The target is the UPF0473 protein BPUM_2377 from Bacillus pumilus: MEHGEKQITIVDDNGNEQLCEVLFTFESDHFNKSYVLYYPISEQDNEEIEIHASSFTPNENGEDGELEPIETDEEWDMIEETLNTFLDQEEEDEE

The starting binder is an antibody Fv: VH: EVTLKESGPALVKPTQTLTLTCTFSGFSLENVLTYLGWIRQPPGKALEWLANIAVNDRKFYNPSLKNRLTISKDTSKNQVVLTMTNMDPVDTATYYCARDFGRRIDVWGQGTMVTVSS VL: DIQMTQSPSSLSASVGDRVTITCLASEDINKLLAWYQQKPGKAPKLLIYAASKLQSGVPSRFSGSGSGTDYTLTISSLQPEDFATYYCQQSYSSPLTFGGGTKVEIK

Folding the sequences together gives this model.
């Protein structure tokens, strides 16, 4: 998993651009997609950060494709499980 | 600071529909980790989970009550609304708004007592 | 649905006692279990999550343990303010379900 050093620009529902930090990415063979979890950089020092998720498919050059919304409940279940595992690893490393 | 406040009627007649509103502040329903919903407790009895709403308008219902429950959100007002149809005296309970964050219910409203009686 | 069975349903103890409350799940819940304290007329308050993790602001005399189907809440030295009813709750699968509660009374 990648974390902490990649930034992306997200356009919110009001059309405003937000600079976000990538928390991590992962791939799913089952859904044949890649996923990114990210949060607004303005929240990086908050005790509670707003974590978002999107999917993407790398293009033919191996570069990341456009971010797309998560379409299914099965995908959301996988994302939540993966995020909780990531957060549990973060807590153990800090101990 | 995360807060939750329930509002709705204290008394409902049998067969009527109950509508409860939870007004929340201090967090967003767009967070992958966040579920907001409802739990009830009949007097002197255990807690019973009713429904949750989560990111991308995902909705979850207790299957024993699913044909009676509707949960919805109004993000412009920071509100989540529960509707429960065909009320019966056995539905008399305290109804709590509750936030599940990272698989734990870390914030509860104060609760609102709903009595179902003729 | 996963049934949660608490025992005992009530107990009496003195200030300073070690109190143990157990919670049995009808199937493996992979430590996805929380404990709540509820005083009369008040909303529940989270004590323990993920079976053993202490919620911020909760006194260290509270601890949780367990795995699989068997879980335990321990109060190492009972205080007068610990008079309450305690509930376990599984967050492994929908519907979320609670135990029947354990009422702790001070002698």
């Amino acid at each position: 998993m990648e974390h902490g050093e990649k930034q992306i620009t997200i356009v919110d529902d009001n059309g405003n651009e937000q600079l976000c930090e990538v928390l991590f990415t992962f791939e799913s063979d089952h859904f044949n997609k890649s996923y990114v979890l990210y949060y607004p950089i303005s929240e990086q020092d908050n005790e509670e950060i707003e974590i978002h998720a999107s999917s993407f498919t790398p293009n033919e050059n191996g570069e990341d494709g456009e971010l797309e919304p998560i379409e299914t409940d099965e995908e959301w279940d996988m994302i939540e499980e993966t995020l909780n595992t990531f957060l549990d690893q973060e807590e153990e490393d800090e101990e | 600071e995360v807060t939750l406040k329930e509002s709705g009627p204290a008394l409902v007649k049998p067969t009527q529909t109950l509508t409860l509103t939870c007004t929340f502040s201090g967090f967003s329903l767009e967070n992958v980790l966040t579920y907001l919903g409802w739990i009830r407790q009949p007097p002197g009895k255990a807690l019973e989970w009713l429904a949750n709403i989560a990111v991308n308008d995902r909705k979850f219902y207790n299957p024993s009550l699913k044909n009676r429950l509707t949960i919805s959100k109004d993000t412009s007002k920071n509100q989540v609304v529960l509707t429960m149809t065909n009320m019966d005296p056995v539905d008399t309970a305290t109804y709590y708004c509750a936030r599940d964050f990272g698989r734990r219910i870390d914030v509860w409203g104060q609760g609102t007592m709903v009595t179902v009686s003729s | 649905d996963i049934q949660m069975t608490q025992s005992p349903s009530s107990l009496s103890a003195s200030v300073g006692d070690r109190v143990t409350i157990t919670c049995l799940a009808s199937e493996d819940i992979n430590k996805l279990l929380a404990w709540y304290q509820q005083k009369p007329g008040k909303a529940p308050k989270l004590l323990i999550y993920a079976a053993s993790k202490l919620q911020s602001g909760v006194p260290s005399r509270f601890s949780g343990s367990g795995s699989g189907t068997d879980y335990t809440l321990t109060i190492s030295s009972l205080q007068p303010e610990d008079f309450a009813t305690y509930y376990c709750q599984q967050s492994y699968s929908s519907p979320l379900t609670f135990g029947g509660g354990t009422k702790v009374e001070i002698k």

Binder residues carry H: (heavy chain) or L: (light chain), target residues have no prefix, and numbering is sequential along each chain. The site spans a loop and strand from Glu48 to Ala53 and a helical surface where Trp76, Leu83 and Leu87 lie among acidic residues. All structures and binding outcomes here are computed, and none has been measured.

Round 1. H:Glu30 grazes Glu50, H:Val32 nestles against Trp76 and Leu83, and L:Lys53 pairs with Asp88 and Glu91. Are tyrosine, aspartate and arginine in their respective places bad news for binding?

Result: Yes, predicted binding suffers badly, and no reliable pose emerges. Burying a charge at H:32 is a plausible cause, though no edit is isolated.

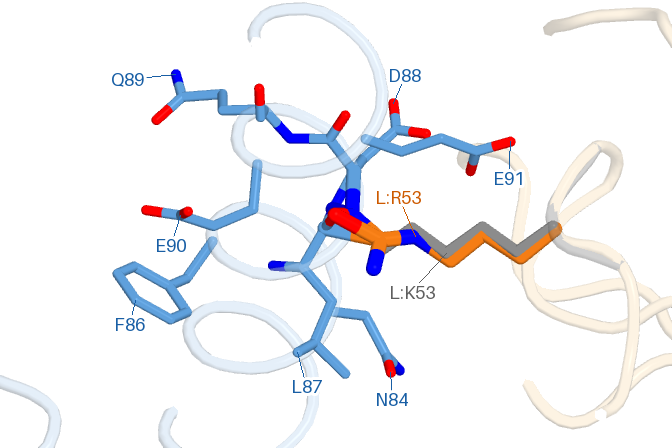
Arginine in place of L:Lys53 near Asp88 and Glu91, with the old binder overlaid on the new pose (old side chain gray, new orange, target blue). Throughout, dashed lines are the polar contacts of just the one model drawn; only those that persist from model to model count as bonds in the text.

Round 2. H:Glu30, in CDR-H1, only brushes Glu50, Ile51 and His52. Would ordering aspartate in its place give me a better binder?

Result: No, an equivalent one is predicted, so the start remains the running best. Aspartate sits near the similarly charged Glu50, apparently at little cost.

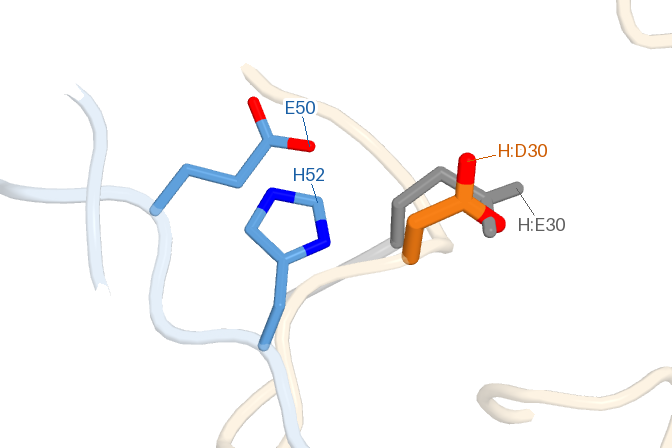
Aspartate in place of H:Glu30, with Glu50 and His52.

Round 3. H:Asn56 rests on Trp76, and H:Gly102 in CDR-H3 skims Asn84. With glycine in place of H:Asn56 and arginine in place of H:Gly102, does the binder hold on more tightly?

Result: Seemingly yes, by prediction, and both edits are carried forward. Glycine makes no lasting contact. Arginine lies against Leu87 and forms salt bridges with Asp88 and Glu91, while L:Lys53 releases Asp88. A positive charge probably suits this acidic patch, but either edit could contribute.

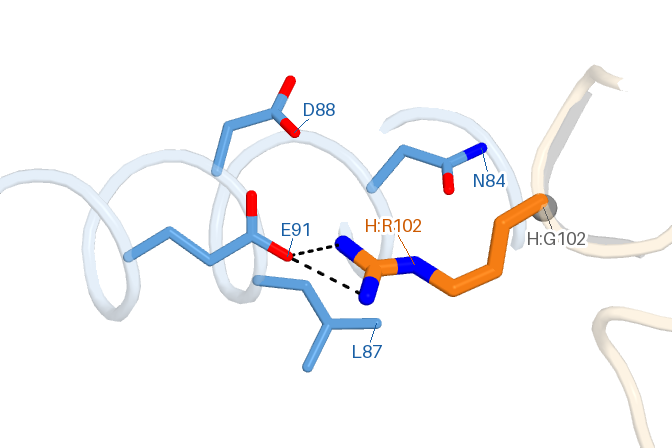
Arginine in place of H:Gly102, with Leu87, Asp88 and Glu91.

Round 4. H:Val32 touches Trp76 and Leu83, H:Phe101 touches Glu48, and H:Arg103 touches Asn84. Is asparagine in place of the valine, with histidine in place of the other two, a neutral change?

Result: No, it is predicted to be severely detrimental, leaving no trustworthy pose. A polar residue at H:32 is again a suspect, though the histidines may share the blame.

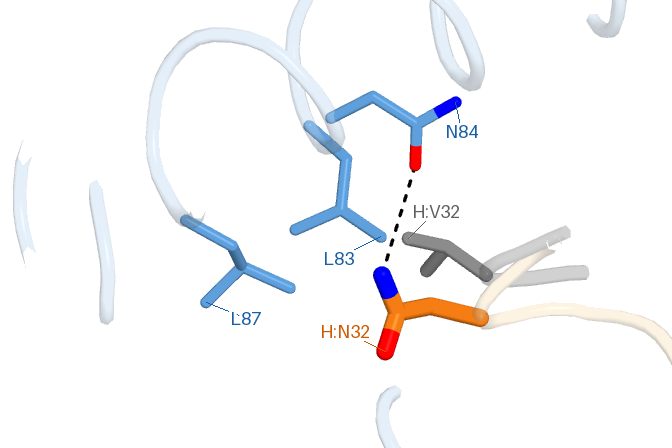
Asparagine in place of H:Val32 near Leu83, Asn84 and Leu87, with the old binder overlaid on the new pose.

Round 5. H:Tyr35 hydrogen-bonds to Glu80, H:Arg102 pairs with Asp88 and Glu91, and H:Asp106 lies near Glu48. Can you tell me whether lysine, tyrosine and histidine in their respective places affect binding?

Result: They seem to: modelled binding weakens sharply. Lysine pairs with Glu80, histidine bonds to Glu48, and tyrosine meets Ile51 and Leu83. The pose shifts and CDR-H1 rearranges its contacts. The new interactions may not repay that disturbance and the lost arginine bridges.

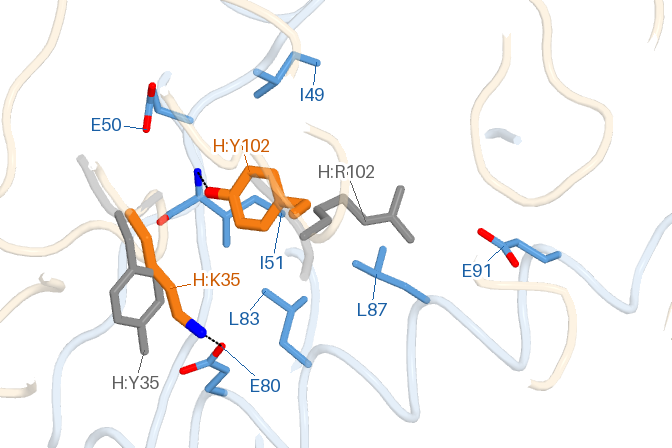
Tyrosine in place of H:Arg102 and lysine in place of H:Tyr35, with Ile51, Glu80, Leu83 and Glu91.

Round 6. H:Thr34, in CDR-H1, has no consistent target contact. Would isoleucine in its place be a gain or a loss?

Result: A slight predicted gain, and the edit is kept. Isoleucine just reaches Glu48, and H:Asp106 no longer crowds that acid, which may ease repulsion.

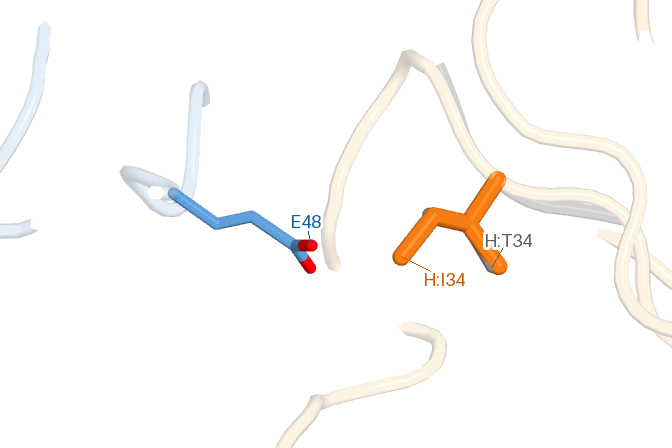
Isoleucine in place of H:Thr34, with Glu48.

Round 7. H:Asn31 leans on Glu50 and hydrogen-bonds to the backbone of Ile49 and Ile51. Frankly, is lysine in its place bad news?

Result: Yes, computed binding suffers. Lysine gains a salt bridge to Glu48 but gives up both backbone bonds, while H:Leu33 leaves Leu87 and H:Phe101 leaves Glu48. The long side chain may unsettle the surrounding fit despite its complementary charge.

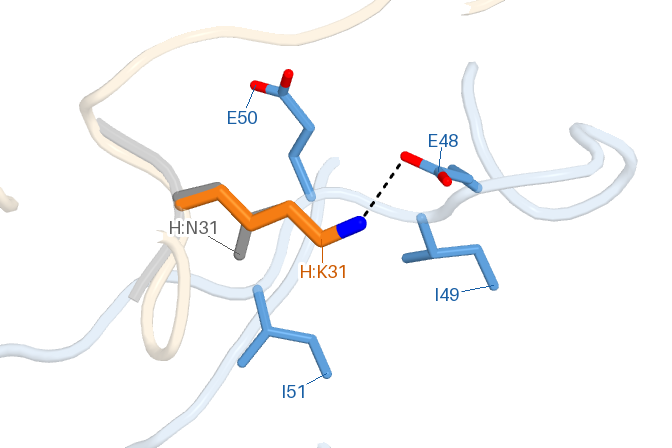
Lysine in place of H:Asn31, with Glu48 through Ile51.

Round 8. H:Asn31 holds the target loop's backbone, H:Arg58 meets Trp76 and Glu80, and H:Phe101 rests on Glu48. Would ordering lysine, alanine and tyrosine in their respective places give me a better binder?

Result: No, a much worse one is expected, with no dependable pose. The lysine is already unfavorable alone, and removing the arginine's salt bridge probably adds to the damage.

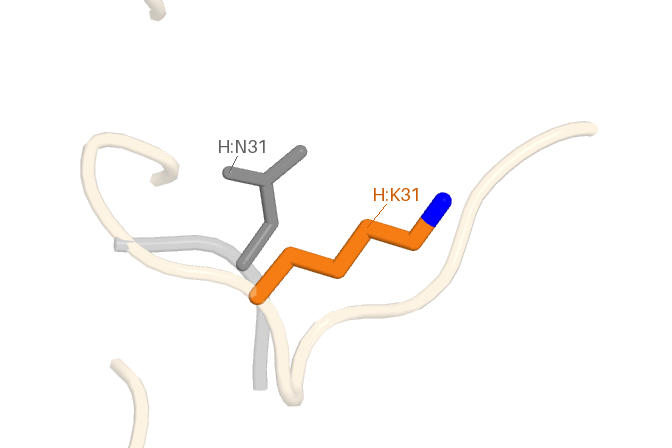
Lysine in place of H:Asn31, with the old binder overlaid on the new pose and no target residue near enough to draw.

Round 9. H:Arg103, in CDR-H3, lightly touches Asn84. Does the variant with lysine in its place hold on more tightly?

Result: Seemingly not; its predicted grip stays similar, and arginine stays. Lysine makes the same faint contact, suggesting that either basic residue serves.

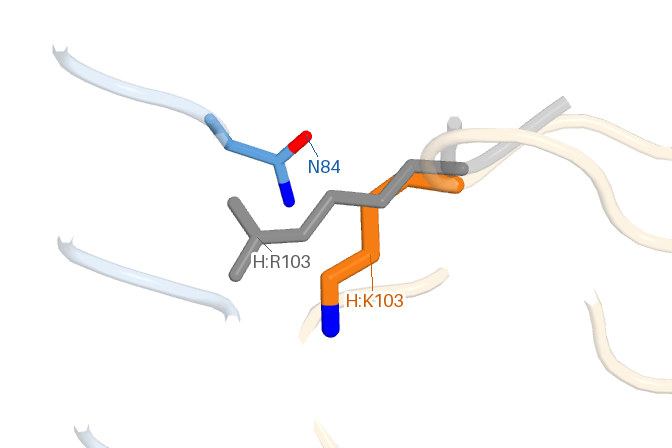
Lysine in place of H:Arg103, with Asn84.

Round 10. H:Glu30 brushes the target loop, while H:Val32 bonds backbone to backbone with Ile51 and sits against His52, Trp76 and Leu83. Is asparagine in place of H:Glu30, with isoleucine in place of H:Val32, neutral for binding?

Result: No, it is predicted to be slightly detrimental. Asparagine stays peripheral, and isoleucine keeps valine's contacts and adds packing against Ile51. The contacts do not explain the dip.

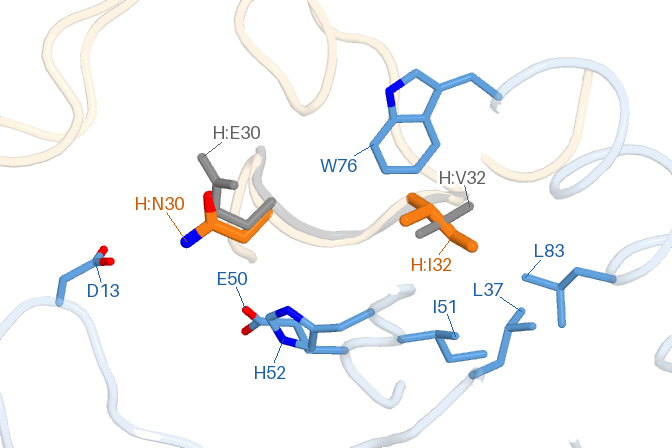
Isoleucine in place of H:Val32 and asparagine in place of H:Glu30, with Ile51, His52, Trp76 and Leu83.

Round 11. H:Glu30 grazes Glu50, H:Tyr35 bonds to Glu80, and H:Phe101 lies against Glu48. Can you tell me whether aspartate, histidine and tyrosine in their respective places affect binding?

Result: They seem to: predicted binding improves slightly, and all three join the running best. Aspartate neighbors Glu50, and the two rings preserve their predecessors' contacts. H:Val32 now reaches Glu80 and H:Leu33 reaches Ile51, although H:Arg102 loses Asp88. A snugger CDR-H1 may be responsible, but no single edit can be credited.

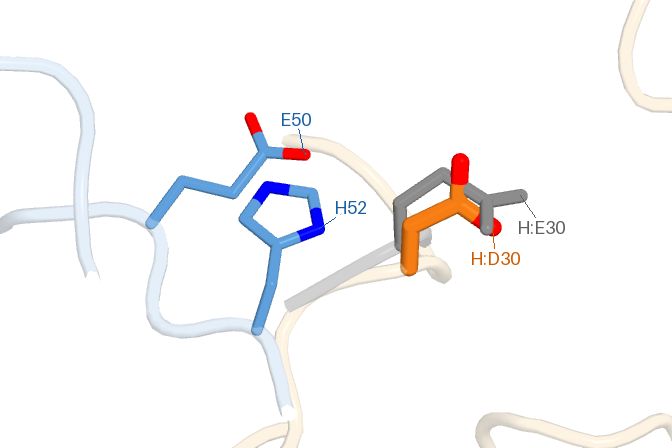
Aspartate in place of H:Glu30, with Glu50 and His52.

Round 12. H:Asn31 still bonds to the backbone of Ile49 and Ile51. Would aspartate in its place be a gain or a loss?

Result: Neither one, as modelled, so asparagine stays. Aspartate loses those bonds and approaches the acidic Glu48. New salt bridges, from H:Arg102 to Asp88 and H:Arg103 to Glu81, may compensate.

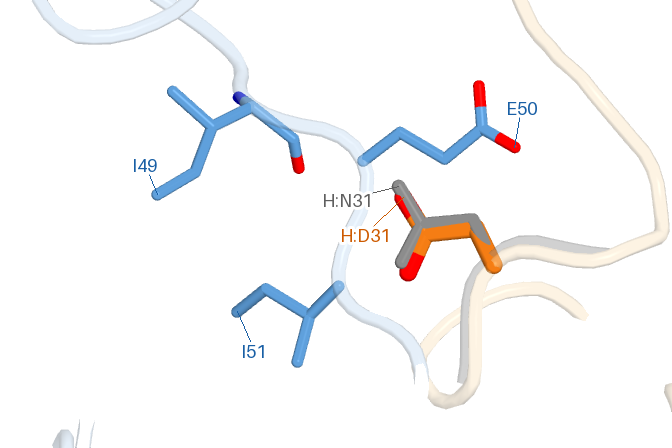
Aspartate in place of H:Asn31, with Ile49, Glu50 and Ile51.

Round 13. H:Gly56, in CDR-H2, hardly reaches Asp73 and Trp76. Honestly, is methionine in its place bad news?

Result: No, the prediction is neutral, and glycine stays. Methionine settles against Trp76, but extra packing from this position seems to add little.

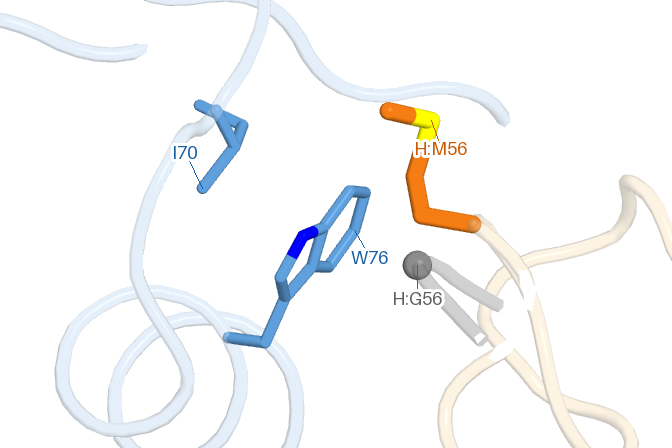
Methionine in place of H:Gly56, with Ile70 and Trp76.

Round 14. H:Arg58 pairs with Asp77 and Glu80, H:Arg99 pairs with Glu48, and H:Arg103 rests on Asn84. Would ordering tyrosine in place of the first two and asparagine in place of the third give me a better binder?

Result: No, a far worse one is predicted, without a credible pose. Stripping three positive charges from a binder facing so many acids is the likely reason.

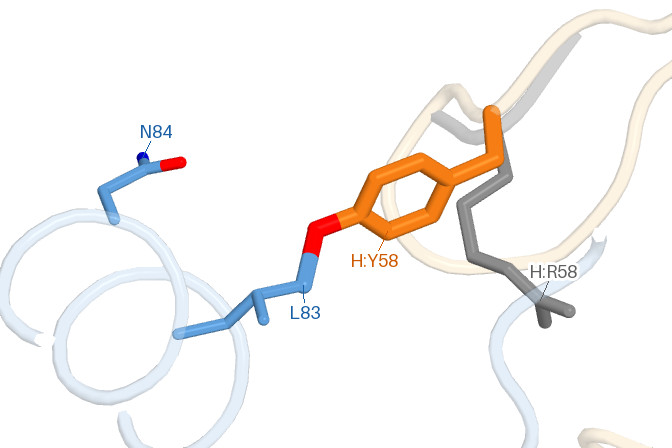
Tyrosine in place of H:Arg58 near Leu83 and Asn84, with the old binder overlaid on the new pose.

Round 15. The same arginines still meet Asp77, Glu80, Glu48 and Asn84. With tyrosine in place of H:Arg58 and H:Arg103, and lysine in place of H:Arg99, does the binder hold on more tightly?

Result: Seemingly not; its modelled grip loosens. Lysine keeps the Glu48 bridge, H:Tyr103 bonds to Asn84, and H:Tyr58 retains packing but cannot form salt bridges. The charge kept at H:99 may explain why the loss is milder than in round 14, though H:103 also differs.

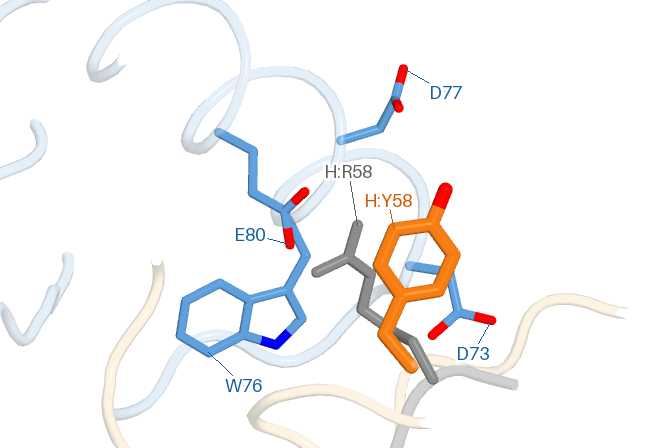
Tyrosine in place of H:Arg58, with Asp73, Trp76, Asp77 and Glu80.

Round 16. H:Asn31 bonds to Ile49 and Ile51, while H:Ile105 has no steady partner on the target. Are aspartate and phenylalanine in their respective places a neutral change?

Result: Yes, neutral by prediction, and neither is kept. Aspartate retains contact with Glu50 and a bond to the Ile51 backbone. Phenylalanine makes no lasting contact, so it probably matters little.

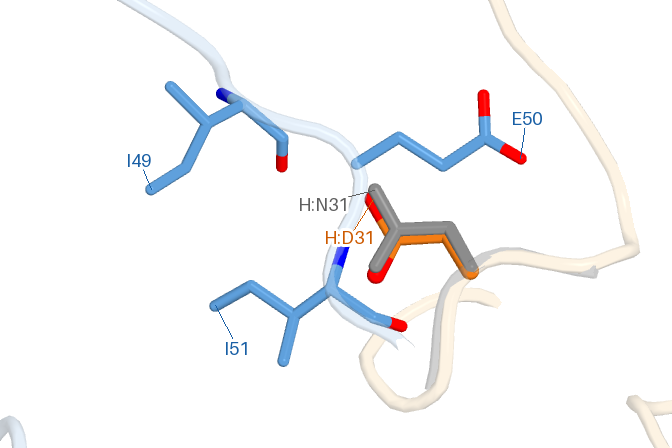
Aspartate in place of H:Asn31, with Ile49, Glu50 and Ile51.

The overall best combines the edits of rounds 3, 6 and 11 and is predicted to bind far better than the start: VH: EVTLKESGPALVKPTQTLTLTCTFSGFSLDNVLIHLGWIRQPPGKALEWLANIAVGDRKFYNPSLKNRLTISKDTSKNQVVLTMTNMDPVDTATYYCARDYRRRIDVWGQGTMVTVSS VL: DIQMTQSPSSLSASVGDRVTITCLASEDINKLLAWYQQKPGKAPKLLIYAASKLQSGVPSRFSGSGSGTDYTLTISSLQPEDFATYYCQQSYSSPLTFGGGTKVEIK

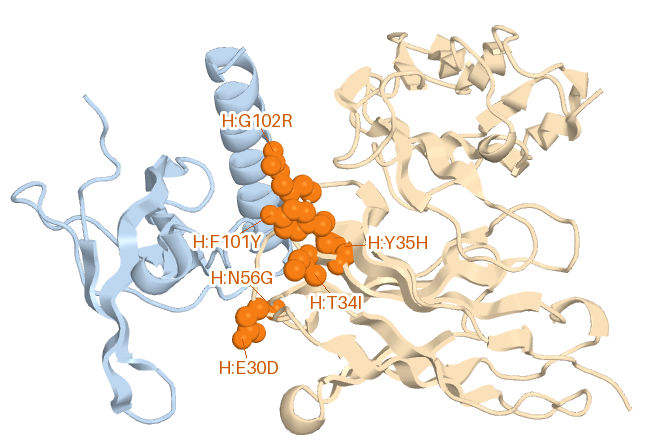
The final complex, with the target pale blue, the binder pale orange and side chains that differ from the start as orange spheres.

What does this target want from a binder? The predictions favor a hydrophobic center flanked by positive charge. H:Val32, H:Leu33 and H:Val55 cover Trp76, Leu83 and Leu87, while H:Arg58 meets Asp77 and Glu80, H:Arg99 meets Glu48, and H:Arg102 and L:Lys53 meet Glu91. They also favor a short polar residue at H:31 against the loop, a hydrogen-bonding ring at H:35 beside Glu80 and, slightly, isoleucine at H:34. Conservative swaps at H:30 and H:103 are tolerated, as is methionine at H:56.

The predictions argue against lysine at H:31, so positive charge does not help everywhere. Polar residues at H:32 and loss of the salt-bridging arginines also look best avoided, although that evidence comes only from combined edits.